# Mutating a minibinder against ferrous iron transport protein A

The target was ferrous iron transport protein A from Lachnospiraceae.

Target sequence: MDMTIPLSKTKEGSKSTVIKLCSKGVMRRRFQDIGITEGTRIECIKKSPLGDPCAYLIGGTLIAIRNDDAKDIIVKIGR

Starting binder: MSELERVANKYAKYFKKFNVTKSDLEKVPKDQIVVLEVPKKNGKTKPIKIYQDGEGNAFVVAKRDEDDKEDLIELIIGIAILLYLLKKEKKQQ

Every structure and effect on binding described here was predicted by computation rather than measured.

## 1. Tyr51Asp + Arg64Tyr + Ile73Trp + Tyr84Gly

In the starting binder, Tyr51 touched target Val26, Met27 and Arg30; Arg64, target Leu57; Ile73, target Lys46 and Leu62; and Tyr84, target Arg66. With these mutations in place, predicted binding was weaker than for the start, which remained the running best. Asp51 formed a salt bridge with target Arg30 but left its other partners, and Gly84 scarcely made contact. These losses probably outweighed the added aromatic packing.

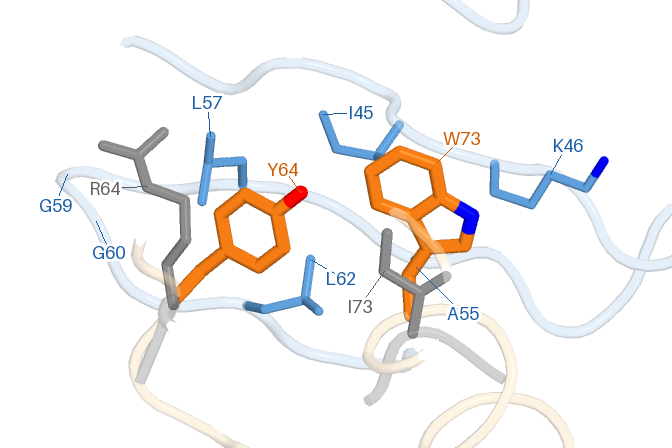
Arg64Tyr and Ile73Trp near target Ile45, Leu57 and Leu62, with old side chains gray, new ones orange and target residues blue. Only one of the repeated predictions is pictured each time, with dashes for its possible hydrogen bonds; the discussion ignores those that don't recur across predictions.

## 2. Val60Ile + Glu74Asp + Ile77Leu + Ile81Ala

Binder Val60 shared a backbone hydrogen bond with target Ala64, Glu74 formed a salt bridge with target Lys46, and both isoleucines touched target Pro53. The predicted effect on binding was essentially neutral. Those interactions survived and Leu77 added target Cys54, suggesting room for conservative substitutions.

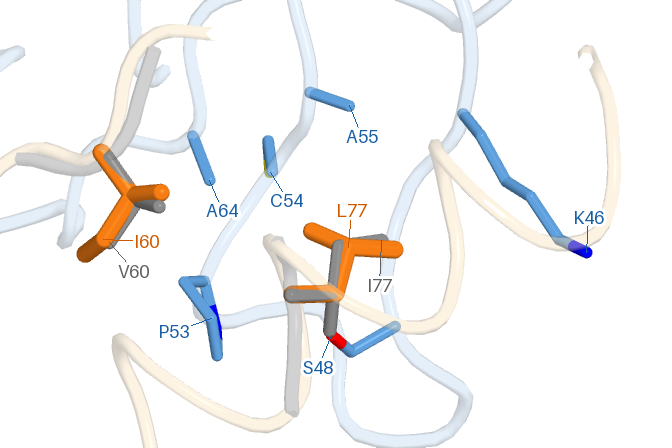
Ile77Leu and Val60Ile near target Pro53, Cys54 and Ala64.

## 3. Val60Leu + Glu74Asp

Binder Val60 and Glu74, partners of target Ala64 and Lys46, changed again. Carrying this pair, the binder was predicted to bind worse than the running best. Both polar interactions persisted, but contacts elsewhere with target Val26 and Pro53 lapsed. Since design 2 tolerated Asp74, suspicion fell on leucine, which lacks the strand-favoring beta branch of valine and isoleucine.

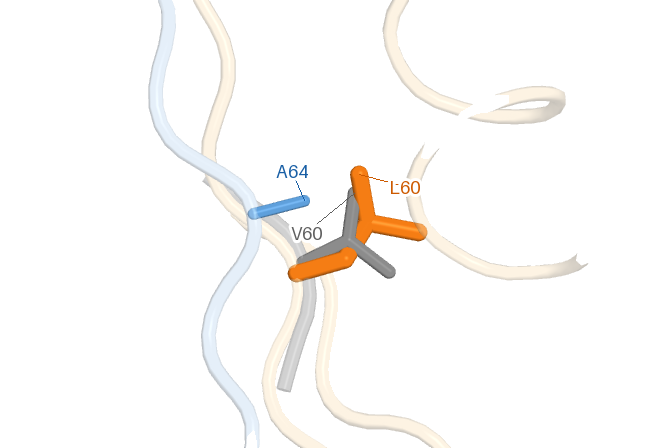
Val60Leu beside target Ala64.

## 4. Tyr51Met + Ile73Phe

Binder Tyr51 lay against the target's Val26 helix, and Ile73 against target Lys46 and Leu62. In the modelled complex, this variant bound far less favorably than the running best. Met51 held only target Arg30, Phe73 exchanged target Lys46 for Ile45, and binder Phe59 lost target Ile34. Poorer coverage of the helix may have contributed.

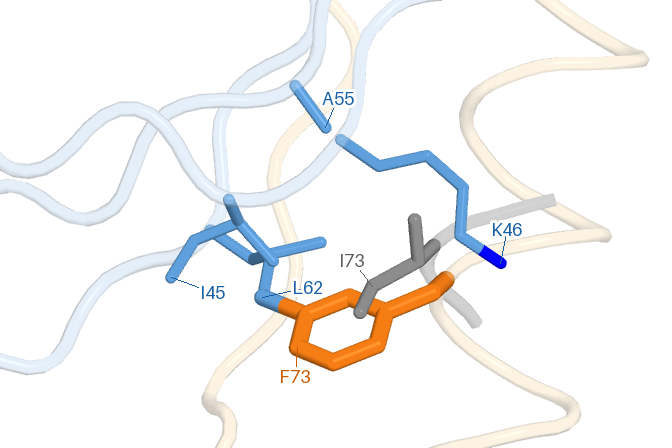
Ile73Phe near target Ile45, Lys46 and Leu62.

## 5. Tyr51Gln + Ile73Thr + Glu74Leu + Ile77Phe

Binder Ile73, Glu74 and Ile77 surrounded target Lys46, while Tyr51 covered target Val26, Met27 and Arg30. With these replacements, computed binding was much weaker. Gln51 hydrogen-bonded to target Arg30 and Phe77 spread to target Lys47 and Ser48, but the Lys46 salt bridge and Val26 packing disappeared. The new contacts apparently could not compensate.

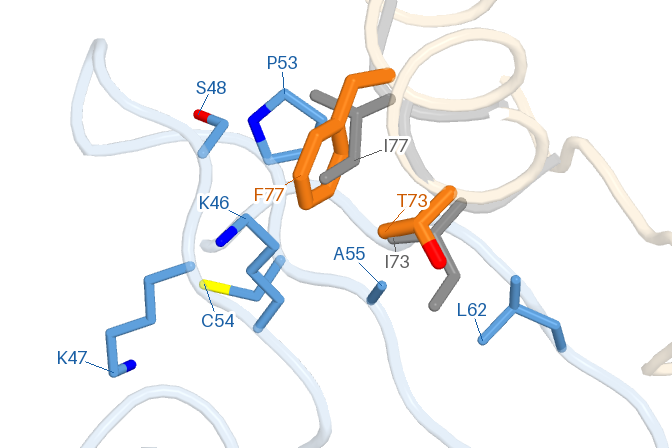
Ile77Phe and Ile73Thr near target Lys46, Ser48 and Pro53.

## 6. Tyr51Arg + Arg64Met

Binder Tyr51 faced the target's Val26 helix, and Arg64 rested on target Leu57. The net effect on predicted binding was negligible. Arg51 retained only target Val26, while Met64 added target Leu62, possibly offsetting the loss.

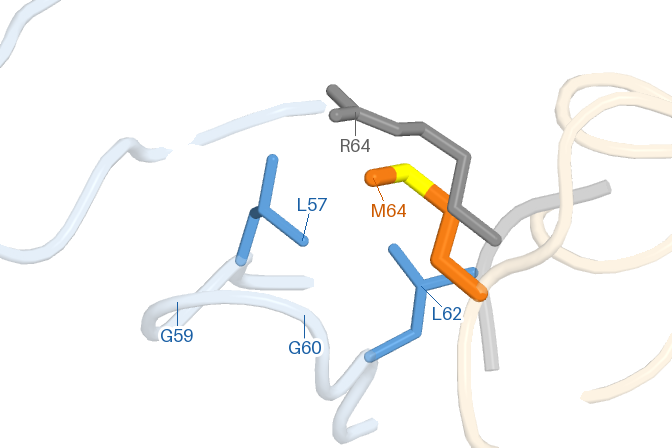
Arg64Met near target Leu57, Gly60 and Leu62.

## 7. Gly56Gln + Val60Phe + Ile73Phe + Ile77Tyr

Binder Gly56 grazed target Arg66, Val60 paired with target Ala64, and both isoleucines met target Lys46. The mutated binder was expected to bind far worse than the running best. It could not be placed reliably, so contacts offered no explanation, although crowding by the new rings was plausible.

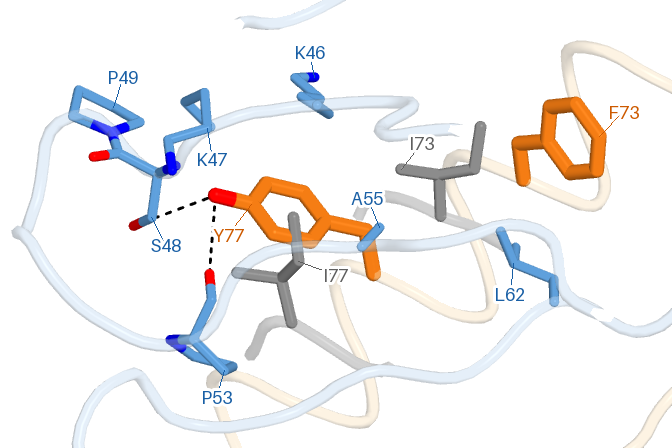
Ile77Tyr and Ile73Phe with target Lys46, Pro53 and Leu62.

## 8. Asp31Ser + Tyr51Ile + Phe59Tyr + Glu74Leu

Binder Asp31 and Tyr51 touched target Val26, and Glu74 paired with target Lys46. Binder Phe59 sat among target Met27, Arg30, Phe31, Ile34, Ile63 and Ile65. As modelled, the variant bound less favorably. Tyr59 kept those neighbors and hydrogen-bonded to the target Arg30 backbone, so the lost Val26 packing and Lys46 salt bridge seemed likelier causes.

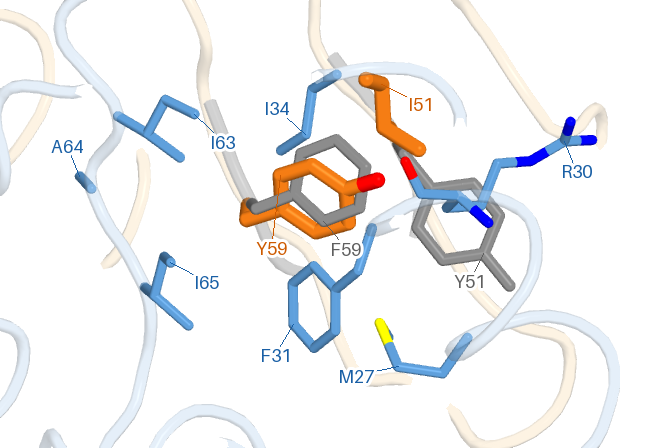
Phe59Tyr and Tyr51Ile near target Met27, Arg30 and Ile34.

## 9. Ala62Asp + Arg64His

Binder Ala62 and Arg64 made backbone hydrogen bonds with target Leu62 and Gly60. With both replaced, predicted binding was far weaker. The bonds remained and only binder Asp31's contact with target Val26 disappeared, which explained little. Placing a carboxylate near hydrophobic target Leu62 may have carried a desolvation cost.

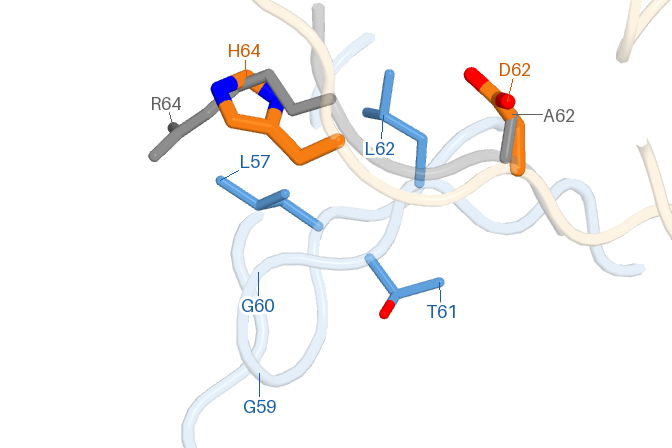
Arg64His and Ala62Asp near target Leu57, Gly60 and Leu62.

## 10. Ala58Pro + Arg64Lys

Binder Ala58 lay loosely near target Arg66, while Arg64 engaged target Leu57 and Gly60. The computed effect on binding was favorable, and this design became the running best. Pro58 settled against target Arg66, and Lys64 kept arginine's interactions while adding packing on target Gly60. A closer fit at both ends of the binder strand may have helped, though neither mutation was tested alone.

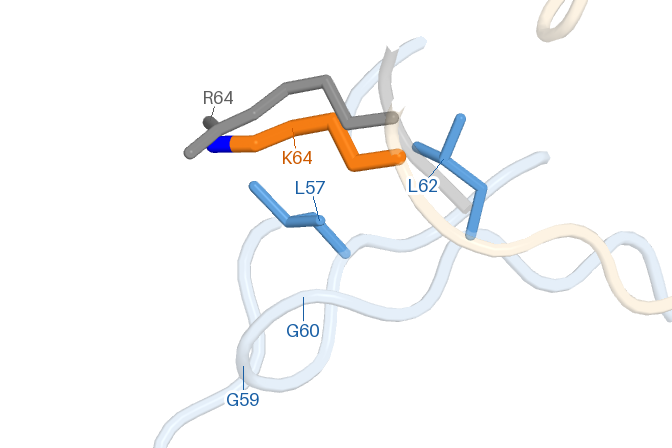
Arg64Lys near target Leu57 and Gly60.

## 11. Val7Ile + Val60Trp

Binder Val7 had no lasting target contact, whereas Val60 paired with target Ala64. Carrying these mutations, the binder was predicted to bind much worse. Trp60 reached target Ile34 and Ile63 but lost the backbone bond, and binder Tyr51 left target Val26 and Met27. The bulky indole probably disturbed the strand pairing.

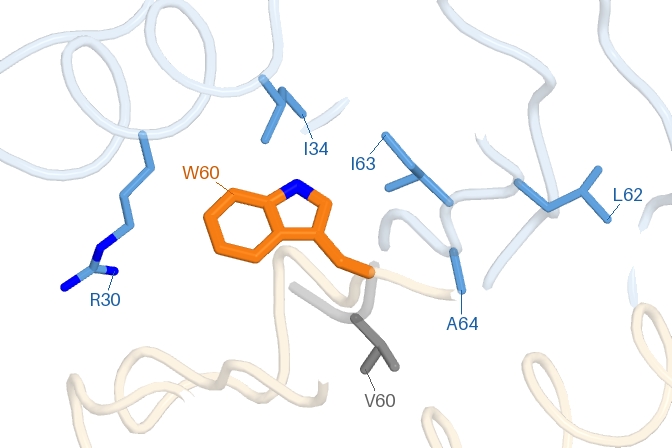
Val60Trp near target Ile34, Ile63 and Ala64.

## 12. Glu3Lys + Ala62Leu + Ile76Ala + Ala80His

Binder Glu3 brushed target Leu50, Ala62 paired with target Leu62, Ile76 covered target Leu62 through Ala64, and Ala80 met target Pro53. In the computed complex, the variant bound far less favorably. Leu62 and His80 of the binder gained packing, but Ala76 hardly reached the target strand, probably leaving a cavity.

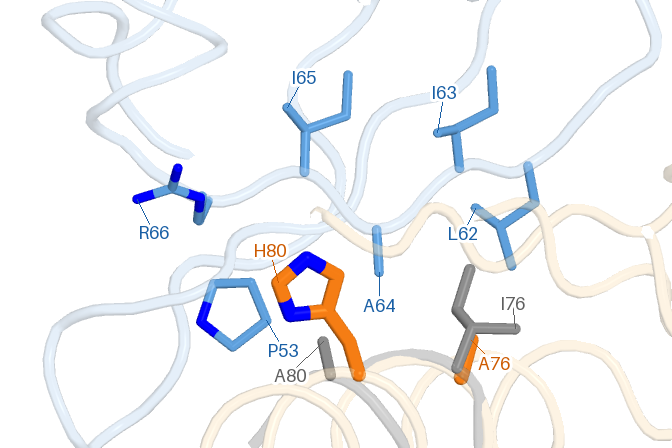
Ala80His and Ile76Ala near target Pro53, Ala64 and Arg66.

## 13. Asp31Asn + Tyr51Phe + Lys69Leu + Ile77Leu

Binder Asp31 now lacked a steady partner, Tyr51 covered the target's Val26 helix, Lys69 skimmed target Leu62, and Ile77 touched target Lys46 and Ala55. With these mutations, predicted binding was stronger, giving a new running best. Phe51 held target Val26 and Arg30, Leu69 packed against target Leu62, and Leu77 added target Pro53 and Cys54. Broader hydrophobic contact was the likely benefit, though no single mutation could be credited.

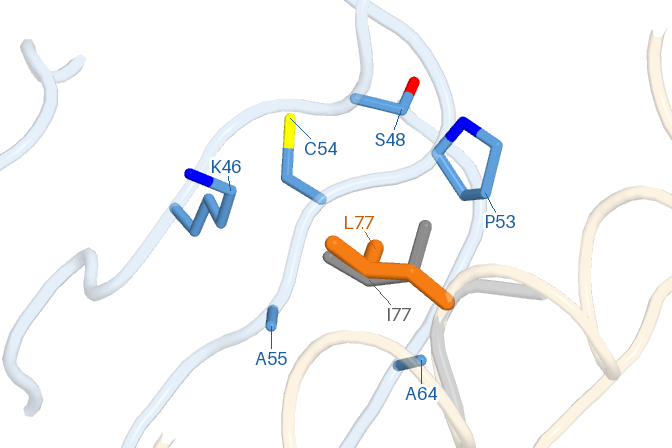
Ile77Leu near target Lys46, Pro53, Cys54 and Ala55.

## 14. Phe59Tyr + Val61Trp + Ile73Leu + Ala80Trp

Binder Phe59 filled the pocket between target helix and strand; Val61 touched target Ile63; Ile73, target Ile45, Lys46 and Leu62; and Ala80, target Pro53. The predicted effect on binding was unfavorable. Tyr59 retained only target Met27, while Trp61 reached target Ile34. Because tyrosine had fitted in design 8, the nearby tryptophan may have displaced it.

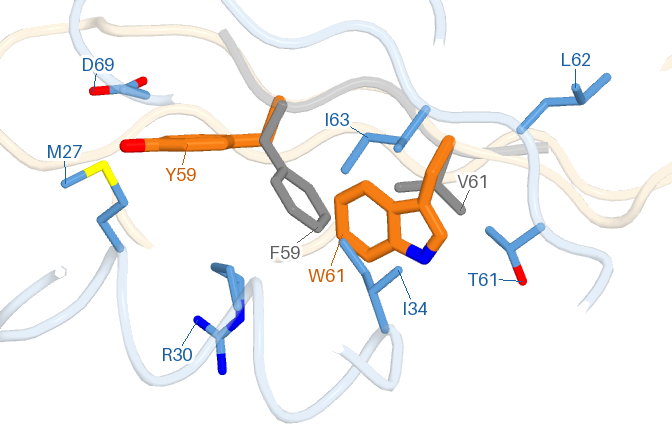
Phe59Tyr and Val61Trp near target Met27, Ile34 and Ile63.

## 15. Lys22Leu + Lys91Gln

Neither binder lysine touched the target consistently. The mutated binder was expected to bind like the running best. The replacements also stayed out of the interface, which probably explained the lack of effect.

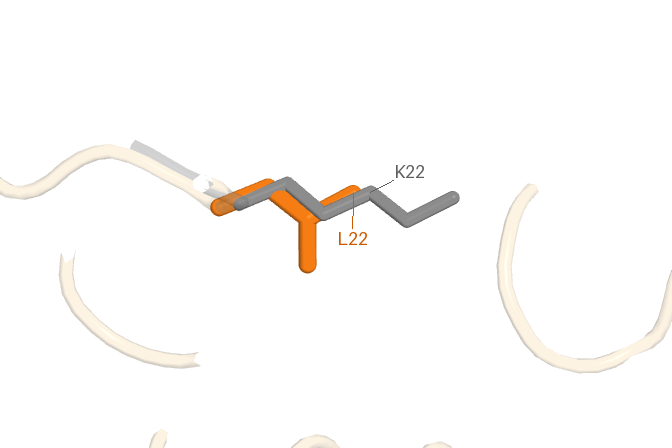
Lys22Leu, with no target residue close enough to draw.

## 16. Lys10Phe + Ile33Gln + Ile76Lys + Leu77Tyr

Binder Lys10 touched target Pro49; Ile33, target Arg30; Ile76, target Leu62 through Ala64; and Leu77, the target's Pro53 region. Modelled binding was far less favorable, and no dependable arrangement of the complex emerged. Burying a charge at binder position 76 was one possible cause, and extra bulk at 77 another.

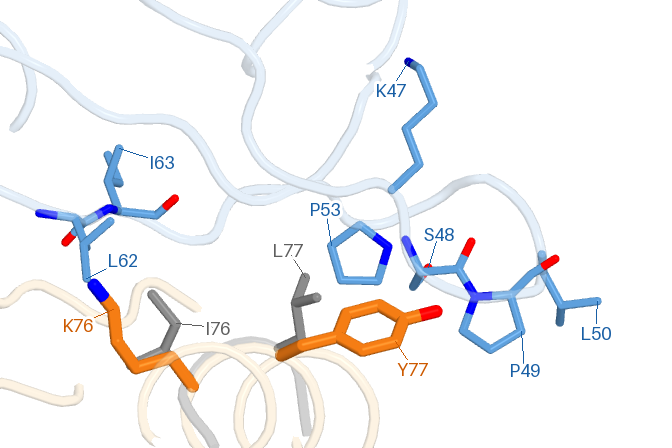
Leu77Tyr and Ile76Lys, laid onto the earlier design's pose, near target Pro53, Leu62 and Ile63.

## 17. Pro58Ile + Val60Tyr + Ile73Val + Ile76Val

Binder Pro58 met target Arg66, Val60 paired with target Ala64, and both isoleucines touched target Leu62. With these substitutions, computed binding was much weaker. Ile58 left target Arg66, Val76 lost target Ile63, and Tyr60 gave up the backbone bond. As in design 11, an aromatic residue at binder position 60 seemed to disrupt strand pairing.

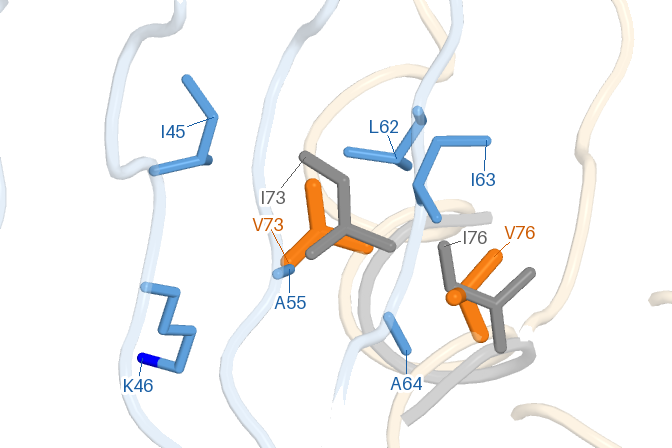
Ile73Val and Ile76Val near target Lys46, Leu62 and Ile63.

## 18. Val60Ile + Lys63Arg + Leu72Phe + Ile73Val

Binder Val60 bonded to target Ala64, Lys63 grazed target Gly60, and Leu72 and Ile73 met target Leu62. The predicted effect on binding was about nil. Ile60 kept its bond and added packing, Val73 preserved its contacts, and Phe72 largely withdrew, suggesting small changes that balanced out.

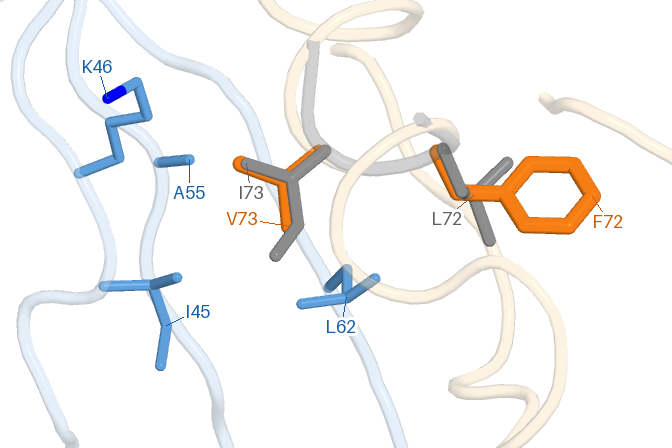
Ile73Val and Leu72Phe near target Ile45, Lys46 and Leu62.

## 19. Asn57Gly + Ala80Thr

Binder Asn57 hydrogen-bonded to target Arg66, and Ala80 touched target Pro53. Carrying this pair, the binder was predicted to bind worse. Thr80 kept its partner, but the Gly57 backbone bonded to target Asp69 instead, and binder Pro58 and Phe59 lost target Arg66 and Ile34, respectively. Glycine may have loosened the strand.

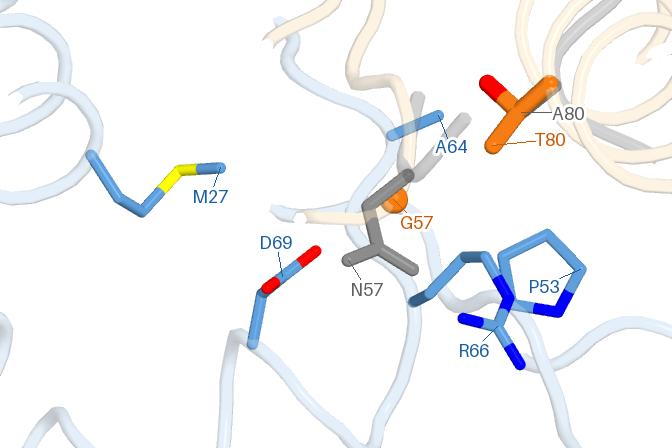
Asn57Gly and Ala80Thr near target Pro53, Arg66 and Asp69.

## What the predictions favored

Design 13 was the overall best, differing from the start by Asp31Asn + Tyr51Phe + Ala58Pro + Arg64Lys + Lys69Leu + Ile77Leu.

Final binder: MSELERVANKYAKYFKKFNVTKSDLEKVPKNQIVVLEVPKKNGKTKPIKIFQDGEGNPFVVAKKDEDDLEDLIELILGIAILLYLLKKEKKQQ

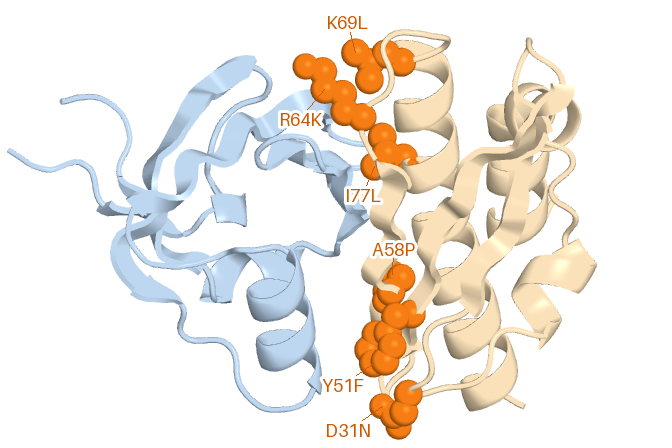
The final complex, with the target pale blue, the binder pale orange and side chains that differ from the start as orange spheres.

The predictions favored a binder whose backbone at positions 60, 62 and 64 paired with target Ala64, Leu62 and Gly60. This stretch did best with proline at 58, phenylalanine at 59 in the hydrophobic pocket, valine or isoleucine at 60, valine at 61, alanine at 62 and lysine at 64. Alongside it, binder Asn57 bonded to target Arg66, and Phe51 reached target Val26.

On the binder helix, the favored pattern was aliphatic side chains at 69, 72, 73 and 76 around target Leu62, leucine at 77 and alanine at 80 against target Pro53, and an acid at 74 facing target Lys46.

The binder features to avoid, all inferred from combined mutations, were aromatic rings at 60, 73 or 77, charges at 62 or 76, a shortened side chain at 76, and replacements at 51 that lost touch with target Val26.